Client: A tryptophan sits on a strand of my target, ribosomal RNA small subunit methyltransferase C from Actinomycetes. What should a binder offer the surface around it?

The target sequence: MALPGGTALDLGCGTGILATVLARARPDLAITATDTSRLAVDSARATAAGAGVTVRVLRDDNASTLAPASVDVVLCNPPFHSDGAVTDLVARRMLRAAGRVLRPGGELWTVFNSHLAHPAELRRAIGPTKVVARDRRFTVTRSVRADA

The starting minibinder: SALDDFGDFAGELMSEQSDYGDDFREAMRSGDYERAWEIIQEAAADAEEEDGEDGEEKVRQVRQIALLFFLAGRILDDSEEYRDFRKALERLRQ

Structure prediction before any mutation:
């Protein structure tokens, strides 16, 4: 079943690839892409412009400028670091942010390194969670925000 | 089609970093979607062999393509044009 229309957020957007591809596939969506890094924001704006799509790119920390229950879909490819356990802390904050901004019934799509994927944390932060795909290297999940 | 556009766009991004981009585009355009997924996995394996920040960035890029590959089954409409792709995604689920 196709994703409903409305609003989408690329949380921690990096170079903006997720937001840009989504915008090309679904021009009916109002898409916001956020990242804390100025370099990432500049890169995401260039990516969207180069692809001829409209994406609202903001420098923002964990969707702090977006209202609760204001988006239908969140995409999240959280950064990870080879030396530290930063992924756990950073990912938890991003999941809480996604849970805050998603409308009830809204969806979070994430990708994690498979050894770091924690469906229980996704269920606590967002709601019912399904593993869409998994191999040795990555796990892709879809979580649906439940009502409180 | 939006699926061909995704294959072309993702393939171009992969080609900047590896030889996998042309193979990925061809697999997607020919409807060999299990092969397209294998190519994503091979690109990730090669990126993991690379040390330092360059390898980490390549792995992150491949993760984005992996996410988009499965997300495409959710964002595309229910038309017959995309039915074979959706069936392939169902077979690739664990």
């Amino acid at each position: 079943m196709a994703l409903p229309g409305g609003t989408a957020l690329d949380l921690g957007c990096g170079t903006g690839i997720l937001a840009t591809v989504l915008a090309r596939a679904r021009p009916d969506l109002a898409i916001t892409a956020t990242d804390t890094s100025r370099l990432a924001v500049d890169s995401a704006r260039a990516t969207a412009a180069g692809a001829g799509v409209t994406v609202r790119v903001l420098r923002d920390d964990n969707a702090s400028t977006l209202a609760p229950a204001s988006v239908d879909v969140v995409l999240c490819n959280p950064p990870f670091h080879s030396d530290g356990a930063v992924t756990d802390l950073v990912a938890r904050r991003m999941l809480r942010a996604a849970g805050r901004v998603l409308r009830p019934g809204g969806e979070l799509w994430t990708v994690f390194n498979s050894h770091l994927a924690h469906p229980a944390e996704l269920r606590r932060a967002i709601g019912p969670t399904k593993v869409v795909a998994r191999d040795r290297r990555f796990t892709v999940t879809r979580s649906v925000r439940a009502d409180a | 089609s939006a699926l061909d556009d995704f294959g072309d766009f993702a393939g171009e991004l992969m080609s900047e970093q590896s030889d996998y981009g042309d193979d990925f585009r061809e697999a997607m355009r020919s409807g060999d979607y299990e092969r397209a997924w294998e190519i994503i996995q091979e690109a990730a394996a090669d990126a993991e062999e690379e040390d330092g920040e360059d390898g980490e960035e390549k792995v992150r890029q491949v993760r984005q393509i992996a996410l988009l590959f499965f997300l495409a089954g959710r964002i595309l409409d229910d038309s017959e044009e995309y039915r074979d792709f959706r069936k392939a995604l169902e077979r690739l689920r664990q």

Consultant: The binder lays its fourth helix across that surface, flanked by its first and third. Every structure and outcome here is a prediction, with no binding measurement behind it. Each trial is compared with the baseline, the best design so far.

Client: Take lysine in place of Leu68, glutamine in place of Leu76 and glutamate in place of Gln94. Leu68 rests on target Leu18 and Val21; the others make little or no contact.

Consultant: The set is predicted to be strongly deleterious. Lys68 keeps target Leu18 but loses Val21. A charge on this nonpolar helix face is the likely problem, though the trial does not isolate it.

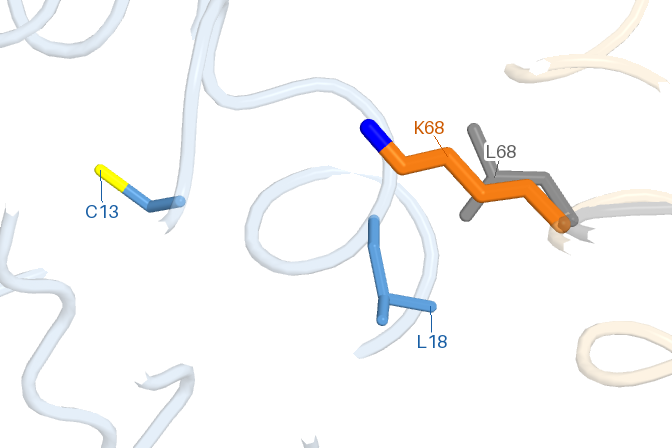
Lysine (orange) in place of Leu68 (gray) near target Cys13 and Leu18 (blue), with the old binder overlaid on the new pose. Throughout, dashed lines are the polar contacts of just the one model drawn; the description keeps to bonds found in a majority of the models.

Client: What about tyrosine in place of Trp37, methionine in place of Arg74 and glutamine in place of Arg93? Trp37 touches target Phe138, and Arg93 target Val132. Arg74 hydrogen-bonds to the target's N-terminal backbone, lies against its Trp109 and pairs with its Glu107.

Consultant: Together they are predicted to be neutral, so the baseline stays. Met74 keeps target Trp109 but loses the salt bridge. New hydrogen bonds may compensate, from Tyr37 to target Asp135 and from Gln93 to the backbone of target Val132.

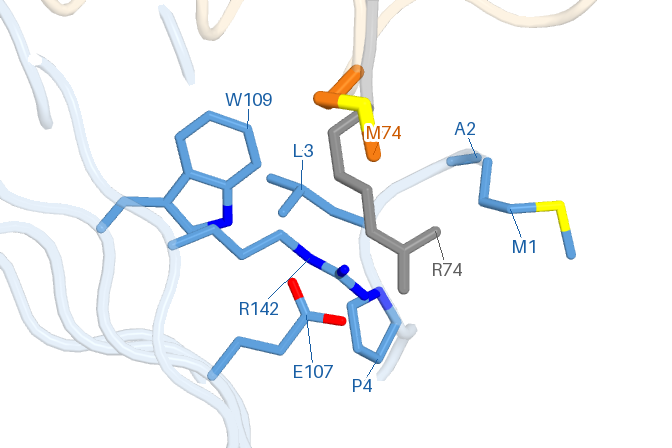
Methionine in place of Arg74, with target Met1, Leu3, Glu107 and Trp109.

Client: And aspartate in place of Phe9, which leans on target Thr20 and Val21?

Consultant: That is predicted to be neutral too, and is not kept. Asp9 forms a salt bridge with target Arg24, apparently an even trade for the nonpolar contact.

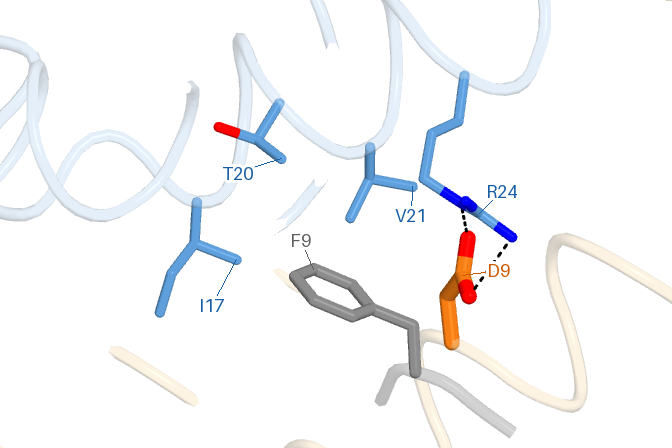
Aspartate in place of Phe9, with target Thr20, Val21 and Arg24.

Client: Consider valine in place of Leu13, tryptophan in place of Leu71 and leucine in place of Ile75. On the target, the first grazes Ile17, the second meets Leu75 and Trp109, and the third Leu3, Leu22 and Ala25.

Consultant: This trial is predicted to be deleterious. Trp71 adds target Leu22 and Val73, while binder position 75 exchanges target Leu3 and Ala25 for Arg26. The large indole may crowd a space that leucine already fits.

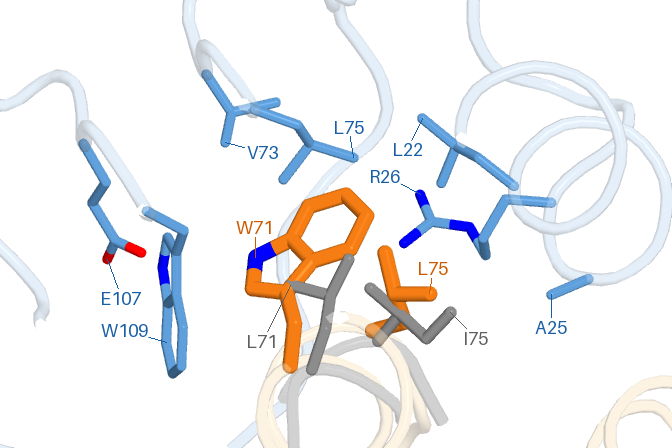
Leucine in place of Ile75 and tryptophan in place of Leu71, with target Leu22, Arg26, Val73 and Trp109.

Client: How does proline in place of Phe70 fare? The ring covers target Val132, Ala133 and Val140.

Consultant: It is predicted to be beneficial and enters the baseline. Pro70 keeps those partners and adds target Trp109, while binder Trp37 and Leu92 reach target Ala133. Proline usually strains a helix, but here its compact ring may let the binder settle closer to the strands.

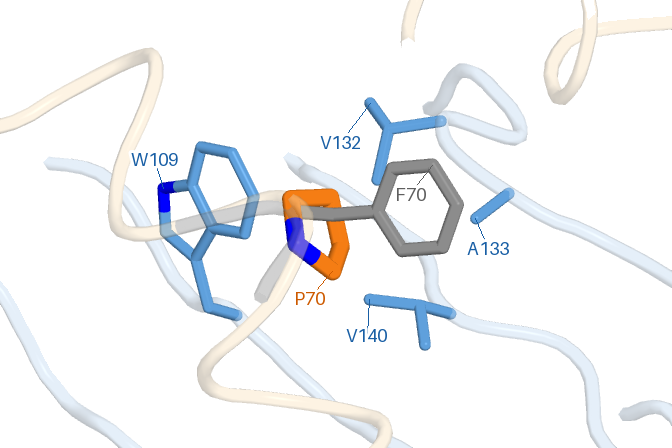
Proline in place of Phe70, with target Trp109, Val132, Ala133 and Val140.

Client: Next is leucine in place of Arg63, isoleucine in place of Gln64 and leucine in place of that Pro70. Arg63 hydrogen-bonds to target Asn77 and touches its Phe80, Val111 and Phe138; Gln64 meets target Leu18 and Asn77.

Consultant: The predicted effect is strongly deleterious. Leu63 and Ile64 retain nonpolar contacts but both lose target Asn77, and Leu70 loses target Trp109 and Val132. Stripping the asparagine of polar partners plausibly contributes.

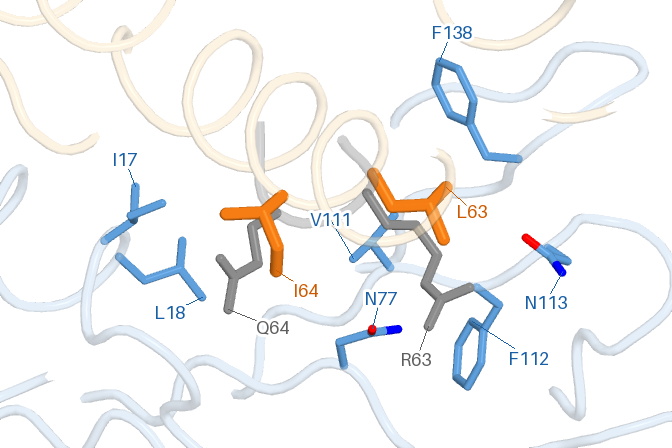
Leucine in place of Arg63 and isoleucine in place of Gln64, with target Leu18, Asn77, Val111 and Phe138.

Client: What of methionine in place of Arg60 with lysine in place of Leu67? Arg60's backbone bonds to target Asn77, and Leu67 nestles among target Leu18, Trp109, Thr110 and Val111.

Consultant: The pair is predicted to be strongly deleterious. No reliable bound arrangement emerges, so new contacts cannot be read. Burying a charge at position 67 is a likely cause.

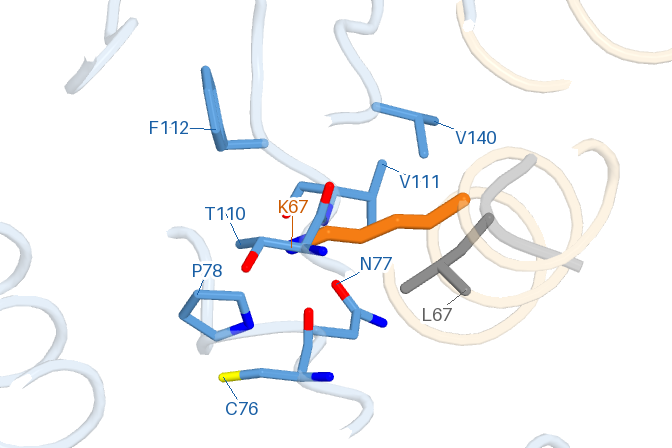
Lysine in place of Leu67, overlaid on the earlier pose, with target Asn77, Thr110 and Val111.

Client: And glutamate in place of Gln41, which hydrogen-bonds to target Asp135 and Arg137?

Consultant: The prediction is neutral, leaving the baseline unchanged. Glu41 sits near the like charge of target Asp135 but touches the positive Arg137 beside it, and the effects may cancel.

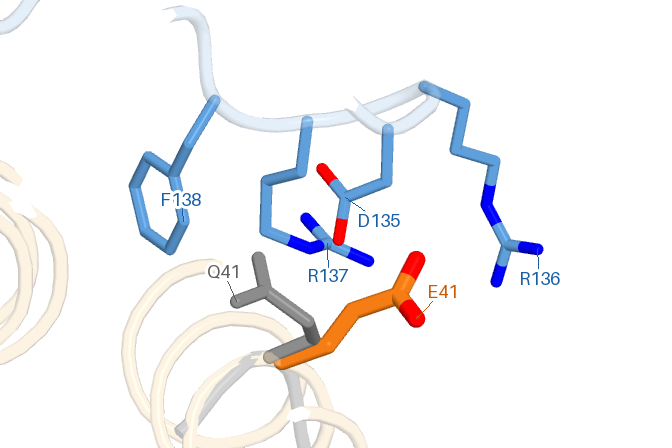
Glutamate in place of Gln41, with target Asp135 and Arg137.

Client: Suppose tryptophan in place of Asp5, asparagine in place of Val59 and phenylalanine in place of Arg74. The first two only brush target Arg24 and Phe138, respectively; Arg74 still pairs with target Glu107.

Consultant: These mutations are predicted to be deleterious. Trp5 gains target Val21 and Arg24, and Phe74 lies against target Trp109, Val132 and Arg142. The Glu107 salt bridge goes, but the neutral methionine trial lacks it too, so the contacts leave the decline unexplained.

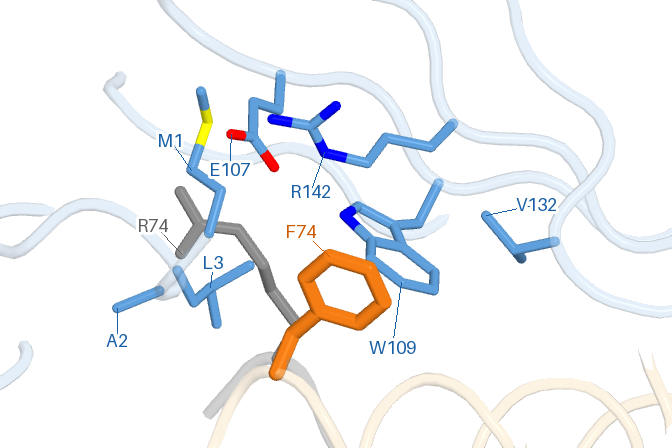
Phenylalanine in place of Arg74, with target Glu107, Trp109, Val132 and Arg142.

Client: How about alanine in place of Leu13 and methionine in place of Leu89? Leu13 contacts target Ile17, and Leu89 skims target Val132.

Consultant: That combination is predicted to be deleterious. Both positions keep their partners, so the contacts offer no clear reason, although alanine may cover the isoleucine less fully.

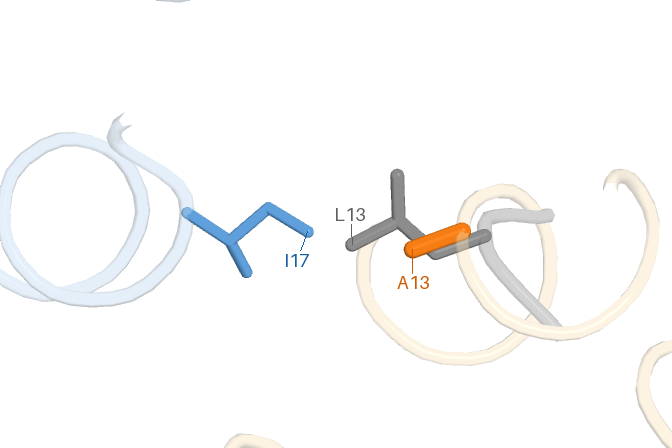
Alanine in place of Leu13, with target Ile17.

Client: What if aspartate in place of Phe9 returns, with valine in place of Ala88? Phe9 still meets target Thr20 and Val21; Ala88 has no lasting contact.

Consultant: This pairing is predicted to be beneficial, and both mutations carry forward. Asp9 again pairs with target Arg24, Val88 stays off the interface, and binder Arg60 regains a bond to the backbone of target Asn77. Since Asp9 alone is neutral in the starting design, the gain may depend on Val88 or on the Pro70 background.

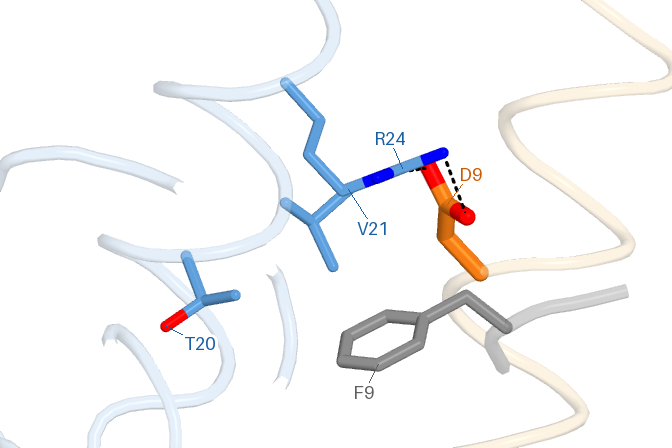
Aspartate in place of Phe9, beside target Thr20, Val21 and Arg24.

Client: Now proline in place of Arg60 and alanine in place of Leu71. Arg60 bonds to the target backbone at Gly12 and Asn77 and touches its Pro79; Leu71 meets target Leu75 and Trp109.

Consultant: They are predicted to be strongly deleterious. Pro60 makes no lasting contact, and Ala71 keeps only target Trp109. Lost hydrogen bonds, a distorted helix and an underfilled hollow could all contribute.

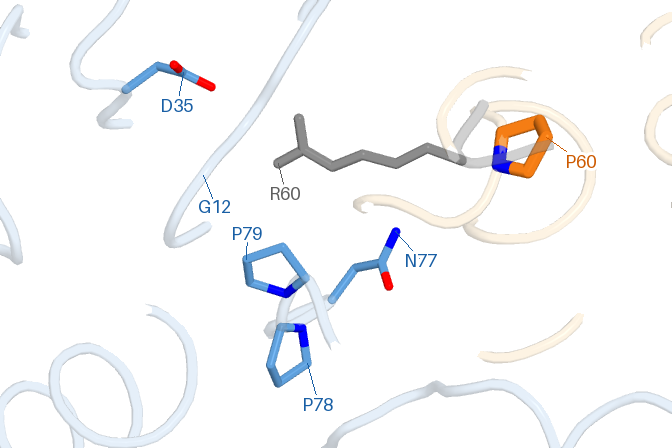
Proline in place of Arg60, with target Gly12, Asn77 and Pro79.

Client: Take isoleucine in place of Pro70, tryptophan in place of Arg74 and phenylalanine in place of Leu92. The first two share target Trp109, while Leu92 touches target Ala133 and bonds backbone to backbone with its Arg134.

Consultant: A deleterious result is predicted. Ile70 loses target Trp109 and Val132, as leucine does, suggesting that proline's shape matters. Trp74 also loses target Glu107, and Phe92 the backbone bond, so the cause remains uncertain.

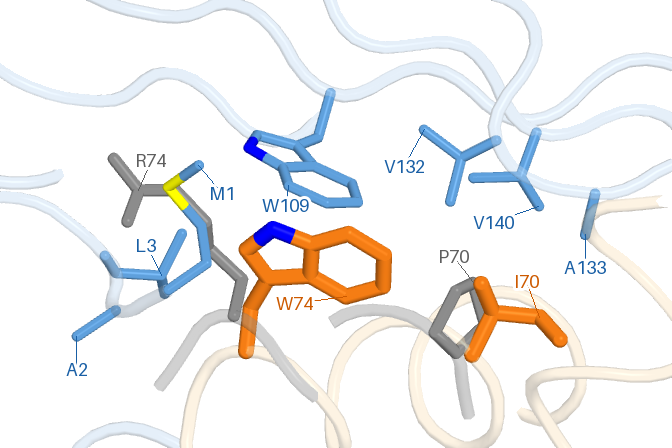
Tryptophan in place of Arg74 and isoleucine in place of Pro70, with target Leu3, Trp109, Val132 and Val140.

Client: What about just glutamine in place of Leu67, amid target Leu18, Trp109, Thr110 and Val111?

Consultant: By itself it is predicted to be strongly deleterious, and the binder has no dependable placement. This pocket seems to reject a polar side chain even without a charge, probably because burial costs the amide its bonds to water.

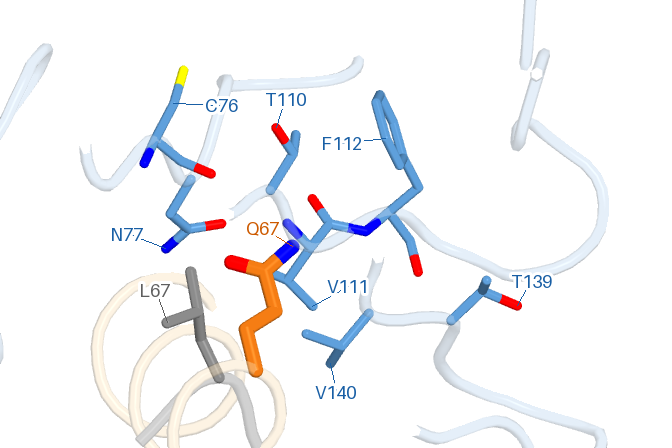
Glutamine in place of Leu67, overlaid on the earlier pose, with target Thr110, Val111 and Val140.

Client: Consider arginine in place of Glu16, phenylalanine in place of Gln17 and asparagine in place of Gln64. Only Gln64 has steady contacts, with target Leu18 and Asn77.

Consultant: The trio is predicted to be beneficial and joins the baseline. Arg16 hydrogen-bonds to target Thr47, and Phe17 covers target Ile17. Asn64 touches target Ile17 and Leu18 and hydrogen-bonds to its Asn77. A wider first-helix footprint and a better-placed amide may both help.

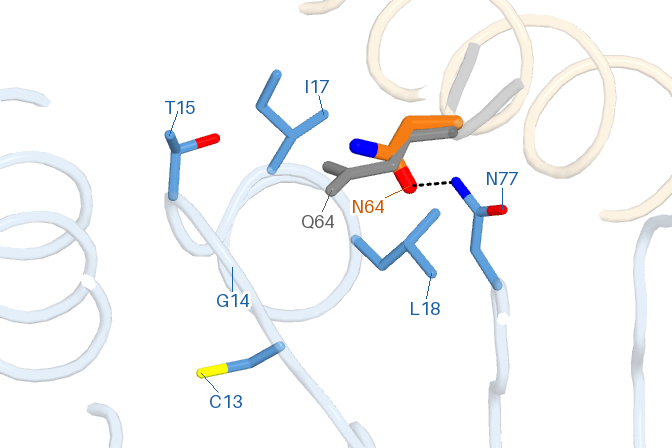
Asparagine in place of Gln64, with target Ile17, Leu18 and Asn77.

Client: And isoleucine in place of Phe6, which rests on target Val21?

Consultant: It is predicted to be neutral, so Phe6 stays. Ile6 touches target Ala25 instead, seemingly an equivalent nonpolar contact.

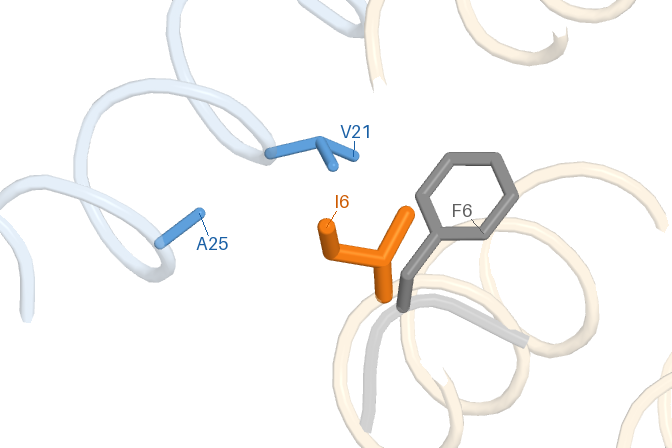
Isoleucine in place of Phe6, with target Val21 and Ala25.

Client: What about histidine in place of Leu68, valine in place of Arg74 and isoleucine in place of Leu92? On the target, the first holds Leu18 and Val21, the second the N-terminus, Glu107 and Trp109, and the third Ala133 and Arg134.

Consultant: These are predicted to be strongly deleterious, and the binder sits differently. His68 keeps only target Leu18, Val74 moves to target Val132 and Val140, and Ile92 disengages. Weakening several anchors at once probably permits the shift.

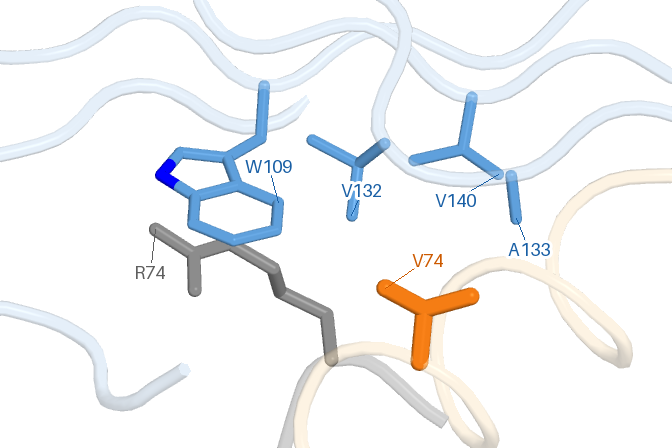
Valine in place of Arg74, with target Trp109, Val132 and Val140 and the old binder overlaid on the new pose.

Client: Which design comes out best?

Consultant: The one carrying Asp9, Arg16, Phe17, Asn64, Pro70 and Val88. Together these mutations are predicted to be strongly beneficial relative to the start, with a confidently modelled interface.

Its sequence: SALDDFGDDAGELMSRFSDYGDDFREAMRSGDYERAWEIIQEAAADAEEEDGEDGEEKVRQVRNIALLFPLAGRILDDSEEYRDFRKVLERLRQ

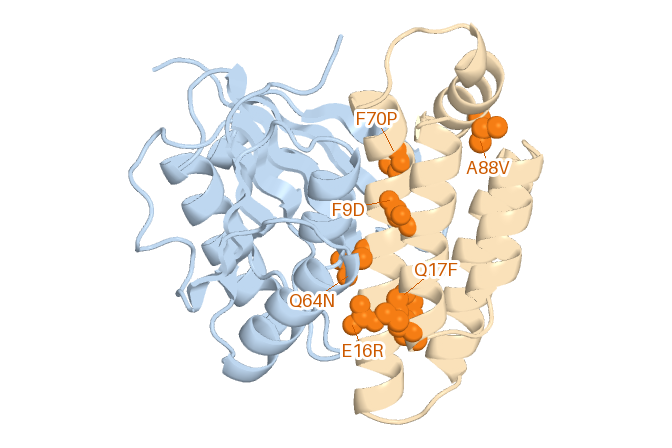
The final complex, with the target pale blue, the binder pale orange and side chains that differ from the start as orange spheres.

Client: So what does this target want from a binder?

Consultant: The predictions favor a nonpolar face on the fourth helix, with leucines at 67, 68 and 71 against target Leu18, Val21, Leu75, Trp109 and Val111, and a compact proline at 70. The evidence is cleanest for 67 and 70, where single mutations isolate the effect.

Beside that face, they favor hydrogen-bonding side chains, namely binder Arg60, Arg63 and Asn64 around target Asn77. Position 74 appears to suit a long, flexible side chain, arginine or perhaps methionine. On the first helix, Leu13 and Phe17 cover target Ile17, with Asp9 and Arg16 reaching polar partners at the edge.

They disfavor a polar residue at 67 above all. With less certainty, because the mutations come in groups, they also disfavor polar residues at 68, much larger or smaller ones at 71, aromatics or valine at 74, and nonpolar replacements at 60, 63 and 64.